Student: What is the starting design, and how does it sit on its target?

The target, large ribosomal subunit protein uL29 from the Parcubacteria group: MLQFKELENRSVNDLQQVLKDSRQKLQELRFKVASKQLKNIREIRSVRLTIAHILTILQRRRAAAPDQGTSPADATTKHQSL

The starting minibinder: PMSKEEAIELVKEHGKDFGPDAVKKLIEIVEAAADGGKEEAEKILEKLAPSESEQFLELALVFVDMIQD

Computed backbone of the complex, before any changes:
Amino acid sequence: MLQFKELENRSVNDLQQVLKDSRQKLQELRFKVASKQLKNIREIRSVRLTIAHILTILQRRRAAAPDQGTSPADATTKHQSL
Amino acid sequence: PMSKEEAIELVKEHGKDFGPDAVKKLIEIVEAAADGGKEEAEKILEKLAPSESEQFLELALVFVDMIQD
Repeated sequence: MLQFKELENRSVNDLQQVLKDSRQKLQELRFKVASKQLKNIREIRSVRLTIAHILTILQRRRAAAPDQGTSPADATTKHQSL
Repeated sequence: PMSKEEAIELVKEHGKDFGPDAVKKLIEIVEAAADGGKEEAEKILEKLAPSESEQFLELALVFVDMIQD
């Protein structure tokens, strides 16, 4: 499990890659839960916390970017078109 | 499984970057999951989904799943 401070120092690209890898790992672990091969319950919690940390850091970076000019006005995001 | 109090502490830590209303909404979702189960939390999420970002919804689901595990 990556510590929050170590994640905070990574680039946006690295964080997005770790997020993608963590989502894939979580799917794998959830499959093991469904098949009752559940020896890694603590690993599931650890992966979920990692995802939460990355989502928080990415959101913090979006808020800290004072002049992207695209994120708040970019209509190509899906957060309200559905 | 994570306790309700532990989940609320994490919500306060992680939710504050999503706006002041985000923490309140996440606490409501966590309390629903702890008291009424995942289905109650998902009902709240379905009502919020049209007005909230996908990142907020993913974070909320992470907390719901941690309580249910």

Tutor: Binder helices 1 and 4 lie against a helical face of the target. The binder's H14, F18, L59, V62 and M66 cover the stretch from target R48 to Q59. Around them, binder E6, D17, E58, D65 and D69 form salt bridges with target R45, R60, R23, R30 and R48, respectively. All structures and outcomes here are computed predictions, untested by experiment.

Student: What is the expected binding outcome of H14Y+F18W in helix 1?

Tutor: Probably improved binding, so this becomes the working design. H14 packs against and hydrogen-bonds to target H53 and T56, whereas Y14 rests on A52 and H53. W18 keeps phenylalanine's contacts with target L55 and Q59, adding packing and a hydrogen bond at T56. Larger aromatics may cover this surface better, though neither edit can be credited alone.

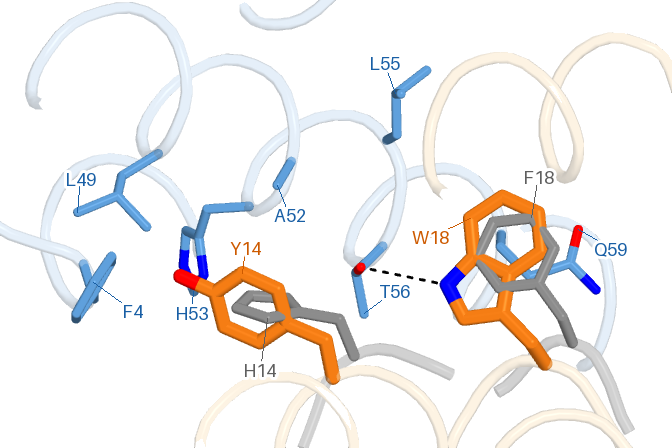
H14Y+F18W near target A52, H53, L55, T56 and Q59, with old side chains gray, new ones orange and target residues blue. Dashes in these pictures mark polar contacts in a single prediction; the text counts only contacts that most of the models share.

Student: I claim that the D17N variant and the working design bind about equally. True or false?

Tutor: True, as predicted, so D17 stays. This helix 1 residue trades its salt bridge with target R60 for a hydrogen bond and still touches T56. Its charge seems dispensable.

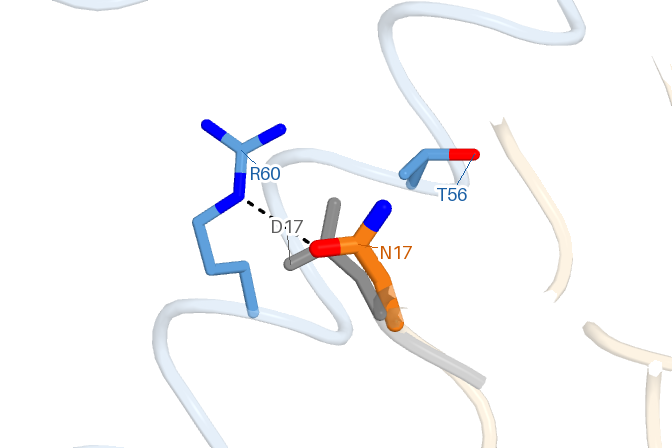
D17N beside target T56 and R60.

Student: What consequence does E58L, in helix 4, have for binding?

Tutor: Predicted binding becomes weaker, and the edit is dropped. E58 pairs with target R23 while leaning on L55. Leucine cannot form that salt bridge, which may be why the variant has no reliable placement on the target.

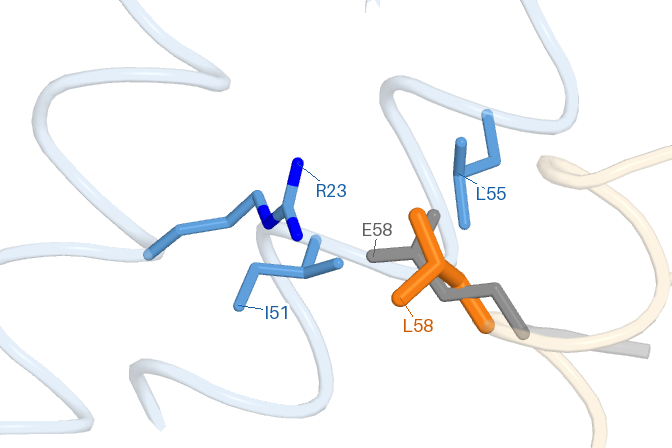
E58L with target R23, I51 and L55.

Student: What outcome is expected from D17I?

Tutor: Probably unchanged binding, so it is not adopted. Isoleucine gives up the salt bridge but lies against target T56, Q59 and R60. Nonpolar contact may make up for the lost charge pair.

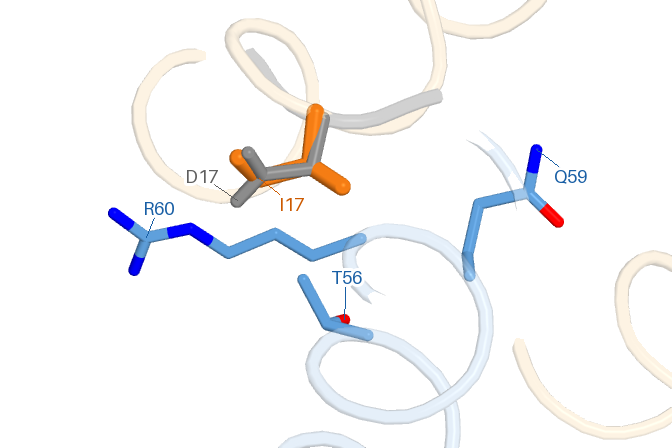
D17I with target T56, Q59 and R60.

Student: True or false: E6T+V62E binds about as well as the working design?

Tutor: True in the prediction, and neither edit is kept. In helix 1, T6 loses the salt bridge to target R45. In helix 4, V62 rests against target R48, while E62 forms a salt bridge with it and touches I51. Binder D65 also pairs with R48. Gains and losses may cancel, or both may be small.

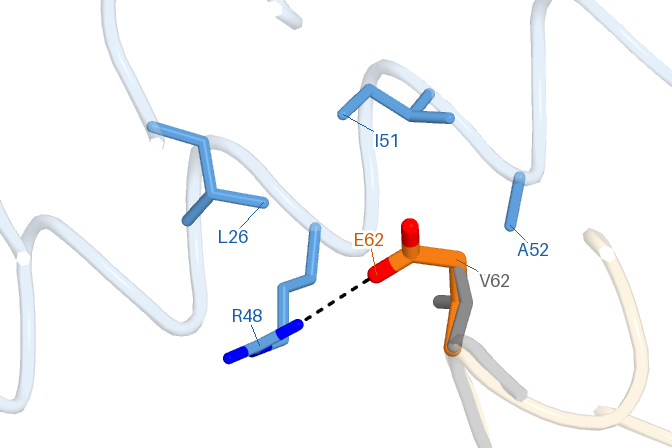
V62E near target R48, I51 and A52.

Student: What does Q55F+E58N, both in helix 4, do to binding?

Tutor: It is predicted to weaken it, so the working design stands. Binder Q55 only grazes target L55 and R62, whereas F55 settles against both and against target L58. Binder N58 still touches L55 but loses the R23 salt bridge. That loss is a plausible cause, although the phenylalanine could contribute.

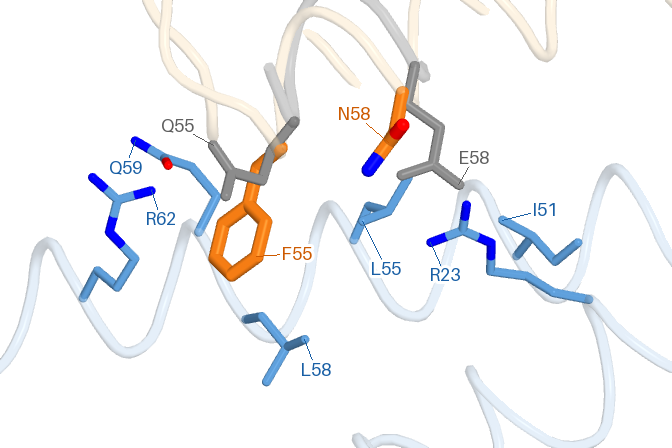
Q55F+E58N with target R23, L55, L58 and R62.

Student: What is the expected outcome of E6H+E58M?

Tutor: Probably greatly diminished binding, and the pair is discarded. The acids that pair with target R45 and R23 both disappear, and no dependable binding arrangement emerges. This fits the E58L result, but the histidine's share is unknown.

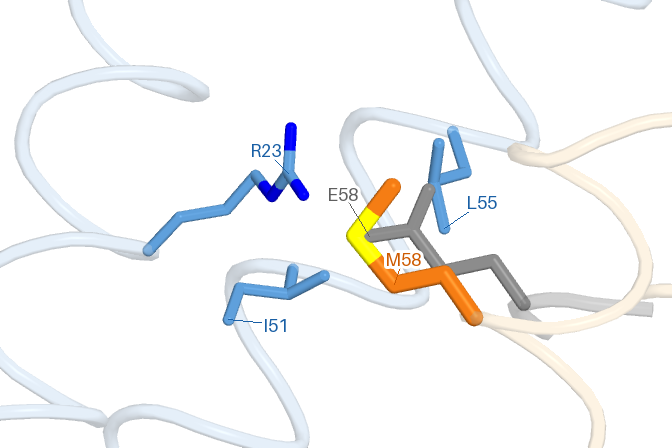
E58M with target R23, I51 and L55.

Student: Suppose I say L59F+D69M leaves binding about the same. True or false?

Tutor: False; the variant is predicted to bind far worse and is set aside. Binder L59, in helix 4, fits against target A52 and L55, and D69, at the chain's end, pairs with target R48. The variant's position is too uncertain to read contacts from. Phenylalanine may crowd the interface, the lost salt bridge may matter, or both.

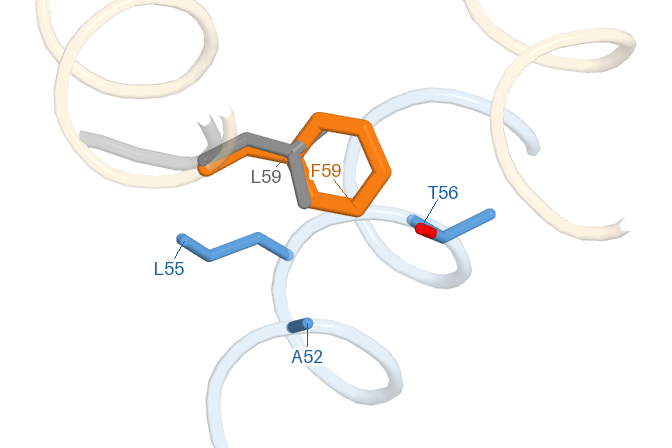
L59F near target A52, L55 and T56.

Student: How does E6Q+Y14D affect binding?

Tutor: Predicted binding becomes much weaker, so neither edit stays. Q6 removes the charge facing target R45, and D14 replaces the ring lying on target A52 and H53 with a short acid. The complex has no trustworthy arrangement. Since an earlier variant tolerates losing E6, I suspect the missing ring more.

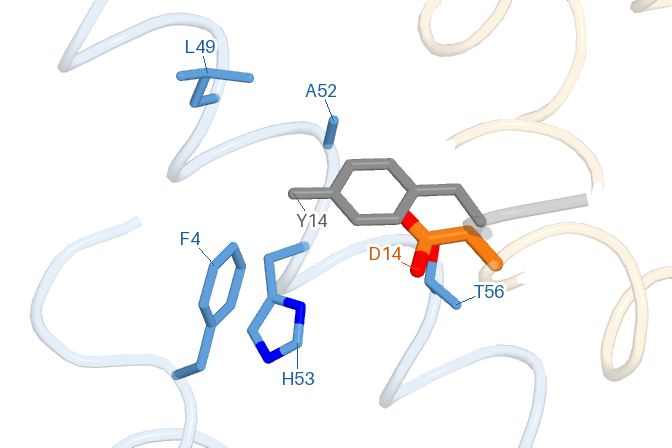
Y14D near target A52, H53 and T56.

Student: What should I expect from E46R+V62I?

Tutor: Probably improved binding, and both edits enter the working design. Binder position 46, in helix 3, has no lasting target contact before or after. I62 extends valine's contact with target R48 to I51 and A52. Its extra carbon plausibly fills space there, though the pairing prevents assigning it the gain.

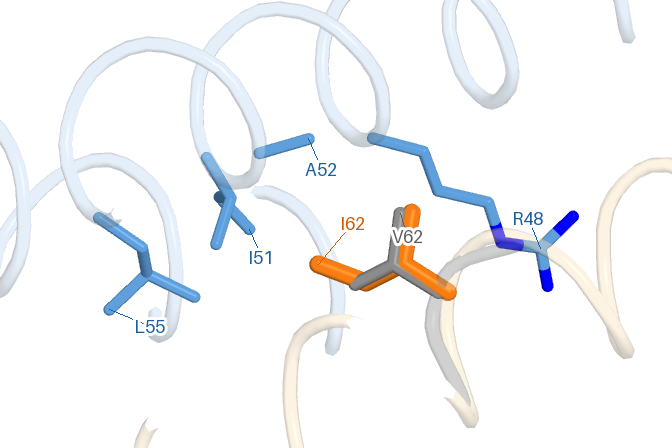
V62I with target R48, I51 and A52.

Student: W18T+E58T and the working design bind about equally: true or false?

Tutor: False; predicted binding is far worse, and the pair is dropped. Threonine can reproduce neither tryptophan's spread over target L55, T56 and Q59 nor glutamate's salt bridge with R23. The variant cannot be placed with confidence, and either loss could be responsible.

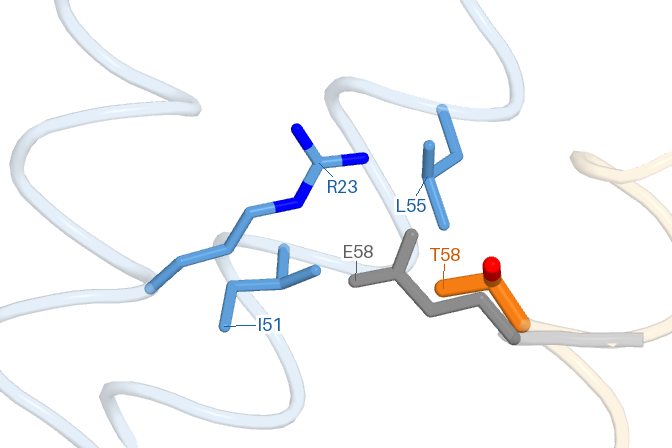
E58T near target R23, I51 and L55, with the variant laid onto the earlier design's pose.

Student: What consequence does E58G+D69Y have?

Tutor: Binding is modelled as weaker, so both acids stay. G58 and Y69 only brush the target, the salt bridges to its R23 and R48 are gone, and binder I62 slips off target A52. Glycine may also loosen helix 4.

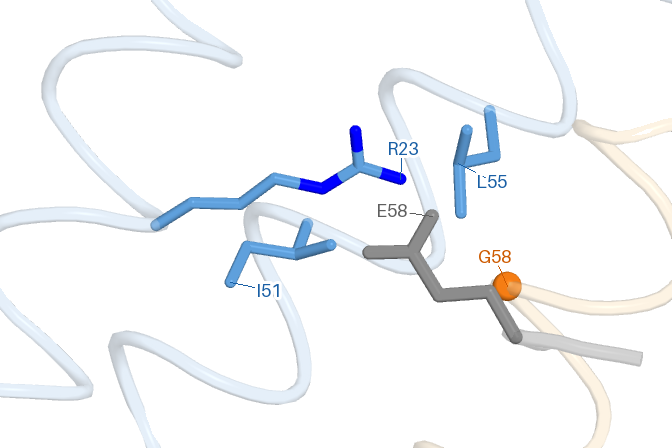
E58G with target R23, I51 and L55.

Student: What is the expected outcome of W18T alone?

Tutor: Probably greatly diminished binding, so W18 is retained. Without the ring's packing on target L55, T56 and Q59 and its hydrogen bond to T56, no convincing complex forms. This edit suffices for a large predicted loss even with E58 present, suggesting that the ring is an anchor.

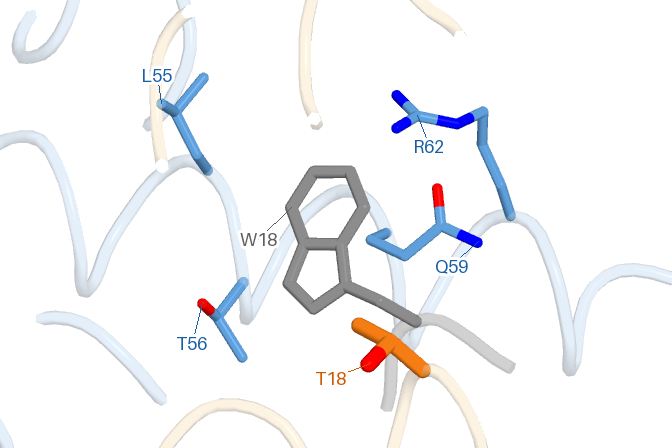
W18T near target L55, T56 and Q59, with the variant laid onto the earlier design's pose.

Student: I claim Q55W makes little difference to binding. True or false?

Tutor: False; the variant is predicted to bind worse and is not kept. Binder Q55 touches target L55, while W55 instead packs against and hydrogen-bonds to target Q59. Meanwhile binder W18 loses contact with both target residues, although binder L59 gains L55. The new ring seems to compete with the existing one.

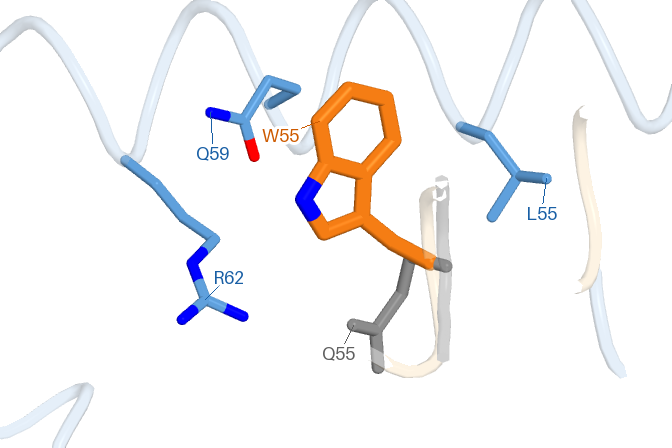
Q55W with target L55, Q59 and R62.

Student: What does D17P do to binding?

Tutor: Predicted binding becomes stronger, and P17 joins the working design. It gives up the salt bridge to target R60 and nestles against T56, Q59 and R60. Target T56 now makes a backbone hydrogen bond with binder Y14 and loses its bond to W18. Isoleucine touches the same residues without a gain, so proline's compact ring or its constraint on the backbone may be what helps.

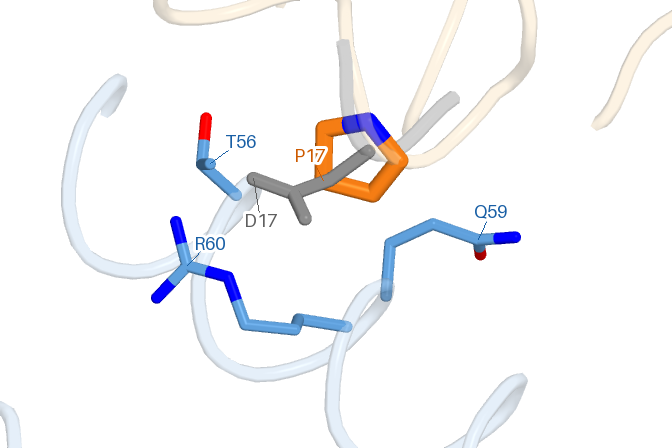
D17P beside target T56, Q59 and R60.

Student: What outcome is expected from P17N?

Tutor: Probably diminished binding, so proline stays. N17 touches target T56 and R60 but not Q59, and the hydrogen bond at T56 switches back from Y14 to W18. Asparagine matches aspartate in the earlier comparison, so falling short of proline is consistent.

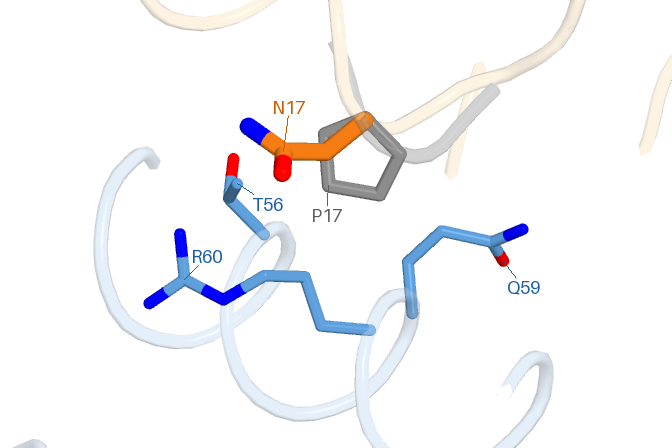
P17N beside target T56, Q59 and R60.

Student: True or false: E6L+E13K binds about as well as the working design?

Tutor: True, by prediction, and the edits are not carried forward. L6 loses the salt bridge to target R45, while position 13, also in helix 1, just skims target T56 with either charge. The R45 pairing again looks optional.

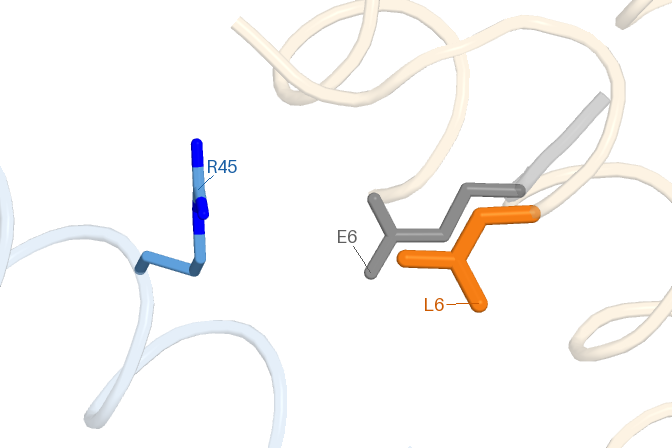
E6L beside target R45.

Student: What consequence does P1S have for binding?

Tutor: Binding is predicted to become stronger, so S1 enters the working design. Neither residue at this end of the binder makes steady contact with the target, and the contacts do not explain the gain.

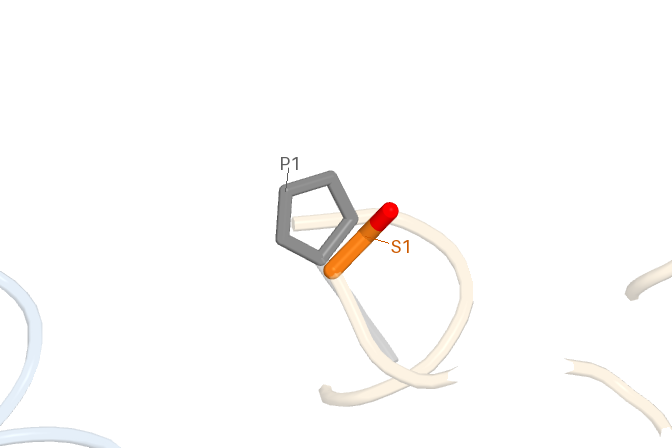
P1S, with no target residue close enough to be drawn.

Student: What is the expected outcome of L59A?

Tutor: Probably greatly diminished binding, so leucine remains. Binder L59 presses on target A52, whereas alanine loses that contact and scarcely reaches target L55. Binder D65 gains contact with target R48, but the shortened side chain likely leaves a gap in the middle of the interface.

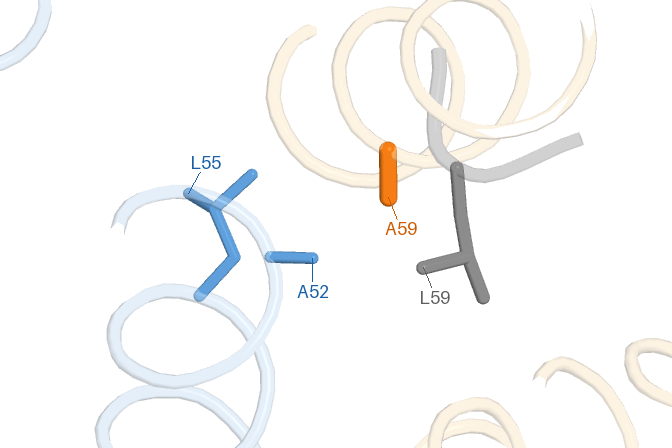
L59A with target A52 and L55.

Student: Which design comes out best overall?

Tutor: The one carrying P1S+H14Y+D17P+F18W+E46R+V62I. It is predicted to bind far better than the start, with a confidently modelled interface.

Its sequence: SMSKEEAIELVKEYGKPWGPDAVKKLIEIVEAAADGGKEEAEKILRKLAPSESEQFLELALIFVDMIQD

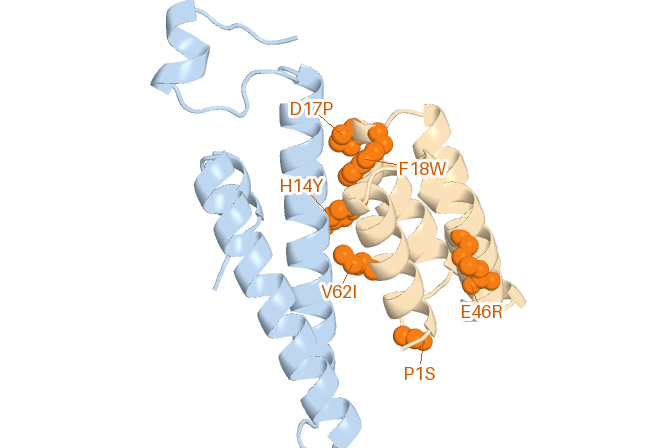
The final complex, with the target pale blue, the binder pale orange and side chains that differ from the start as orange spheres.

Student: So what does this target want from a binder?

Tutor: The predictions favor close nonpolar packing along its helical face, bordered by acids. Binder W18 supplies a broad ring over target L55, T56 and Q59, and L59 a medium hydrophobic side chain against target A52. Shrinking either is very costly in the models. Y14 over target A52 and H53, and I62 against R48, I51 and A52, also look favorable, though the evidence comes from paired edits. At binder position 17, proline does best of the residues tried.

Among the acids, E58 facing target R23 has the strongest support, since every variant replacing it has weaker predicted binding. D69 facing target R48 may help but is never changed alone, while the salt bridges from E6 and D17 appear dispensable. Binder M66 and D65 keep their contacts in the final design, but no variant probes them.

The predictions argue against removing the charge at binder position 58, putting small side chains at 18 or 59, and, less certainly, placing a short acid at 14 or phenylalanine at 59. They also disfavor a bulky aromatic at binder position 55, where tryptophan gains contacts at the expense of W18.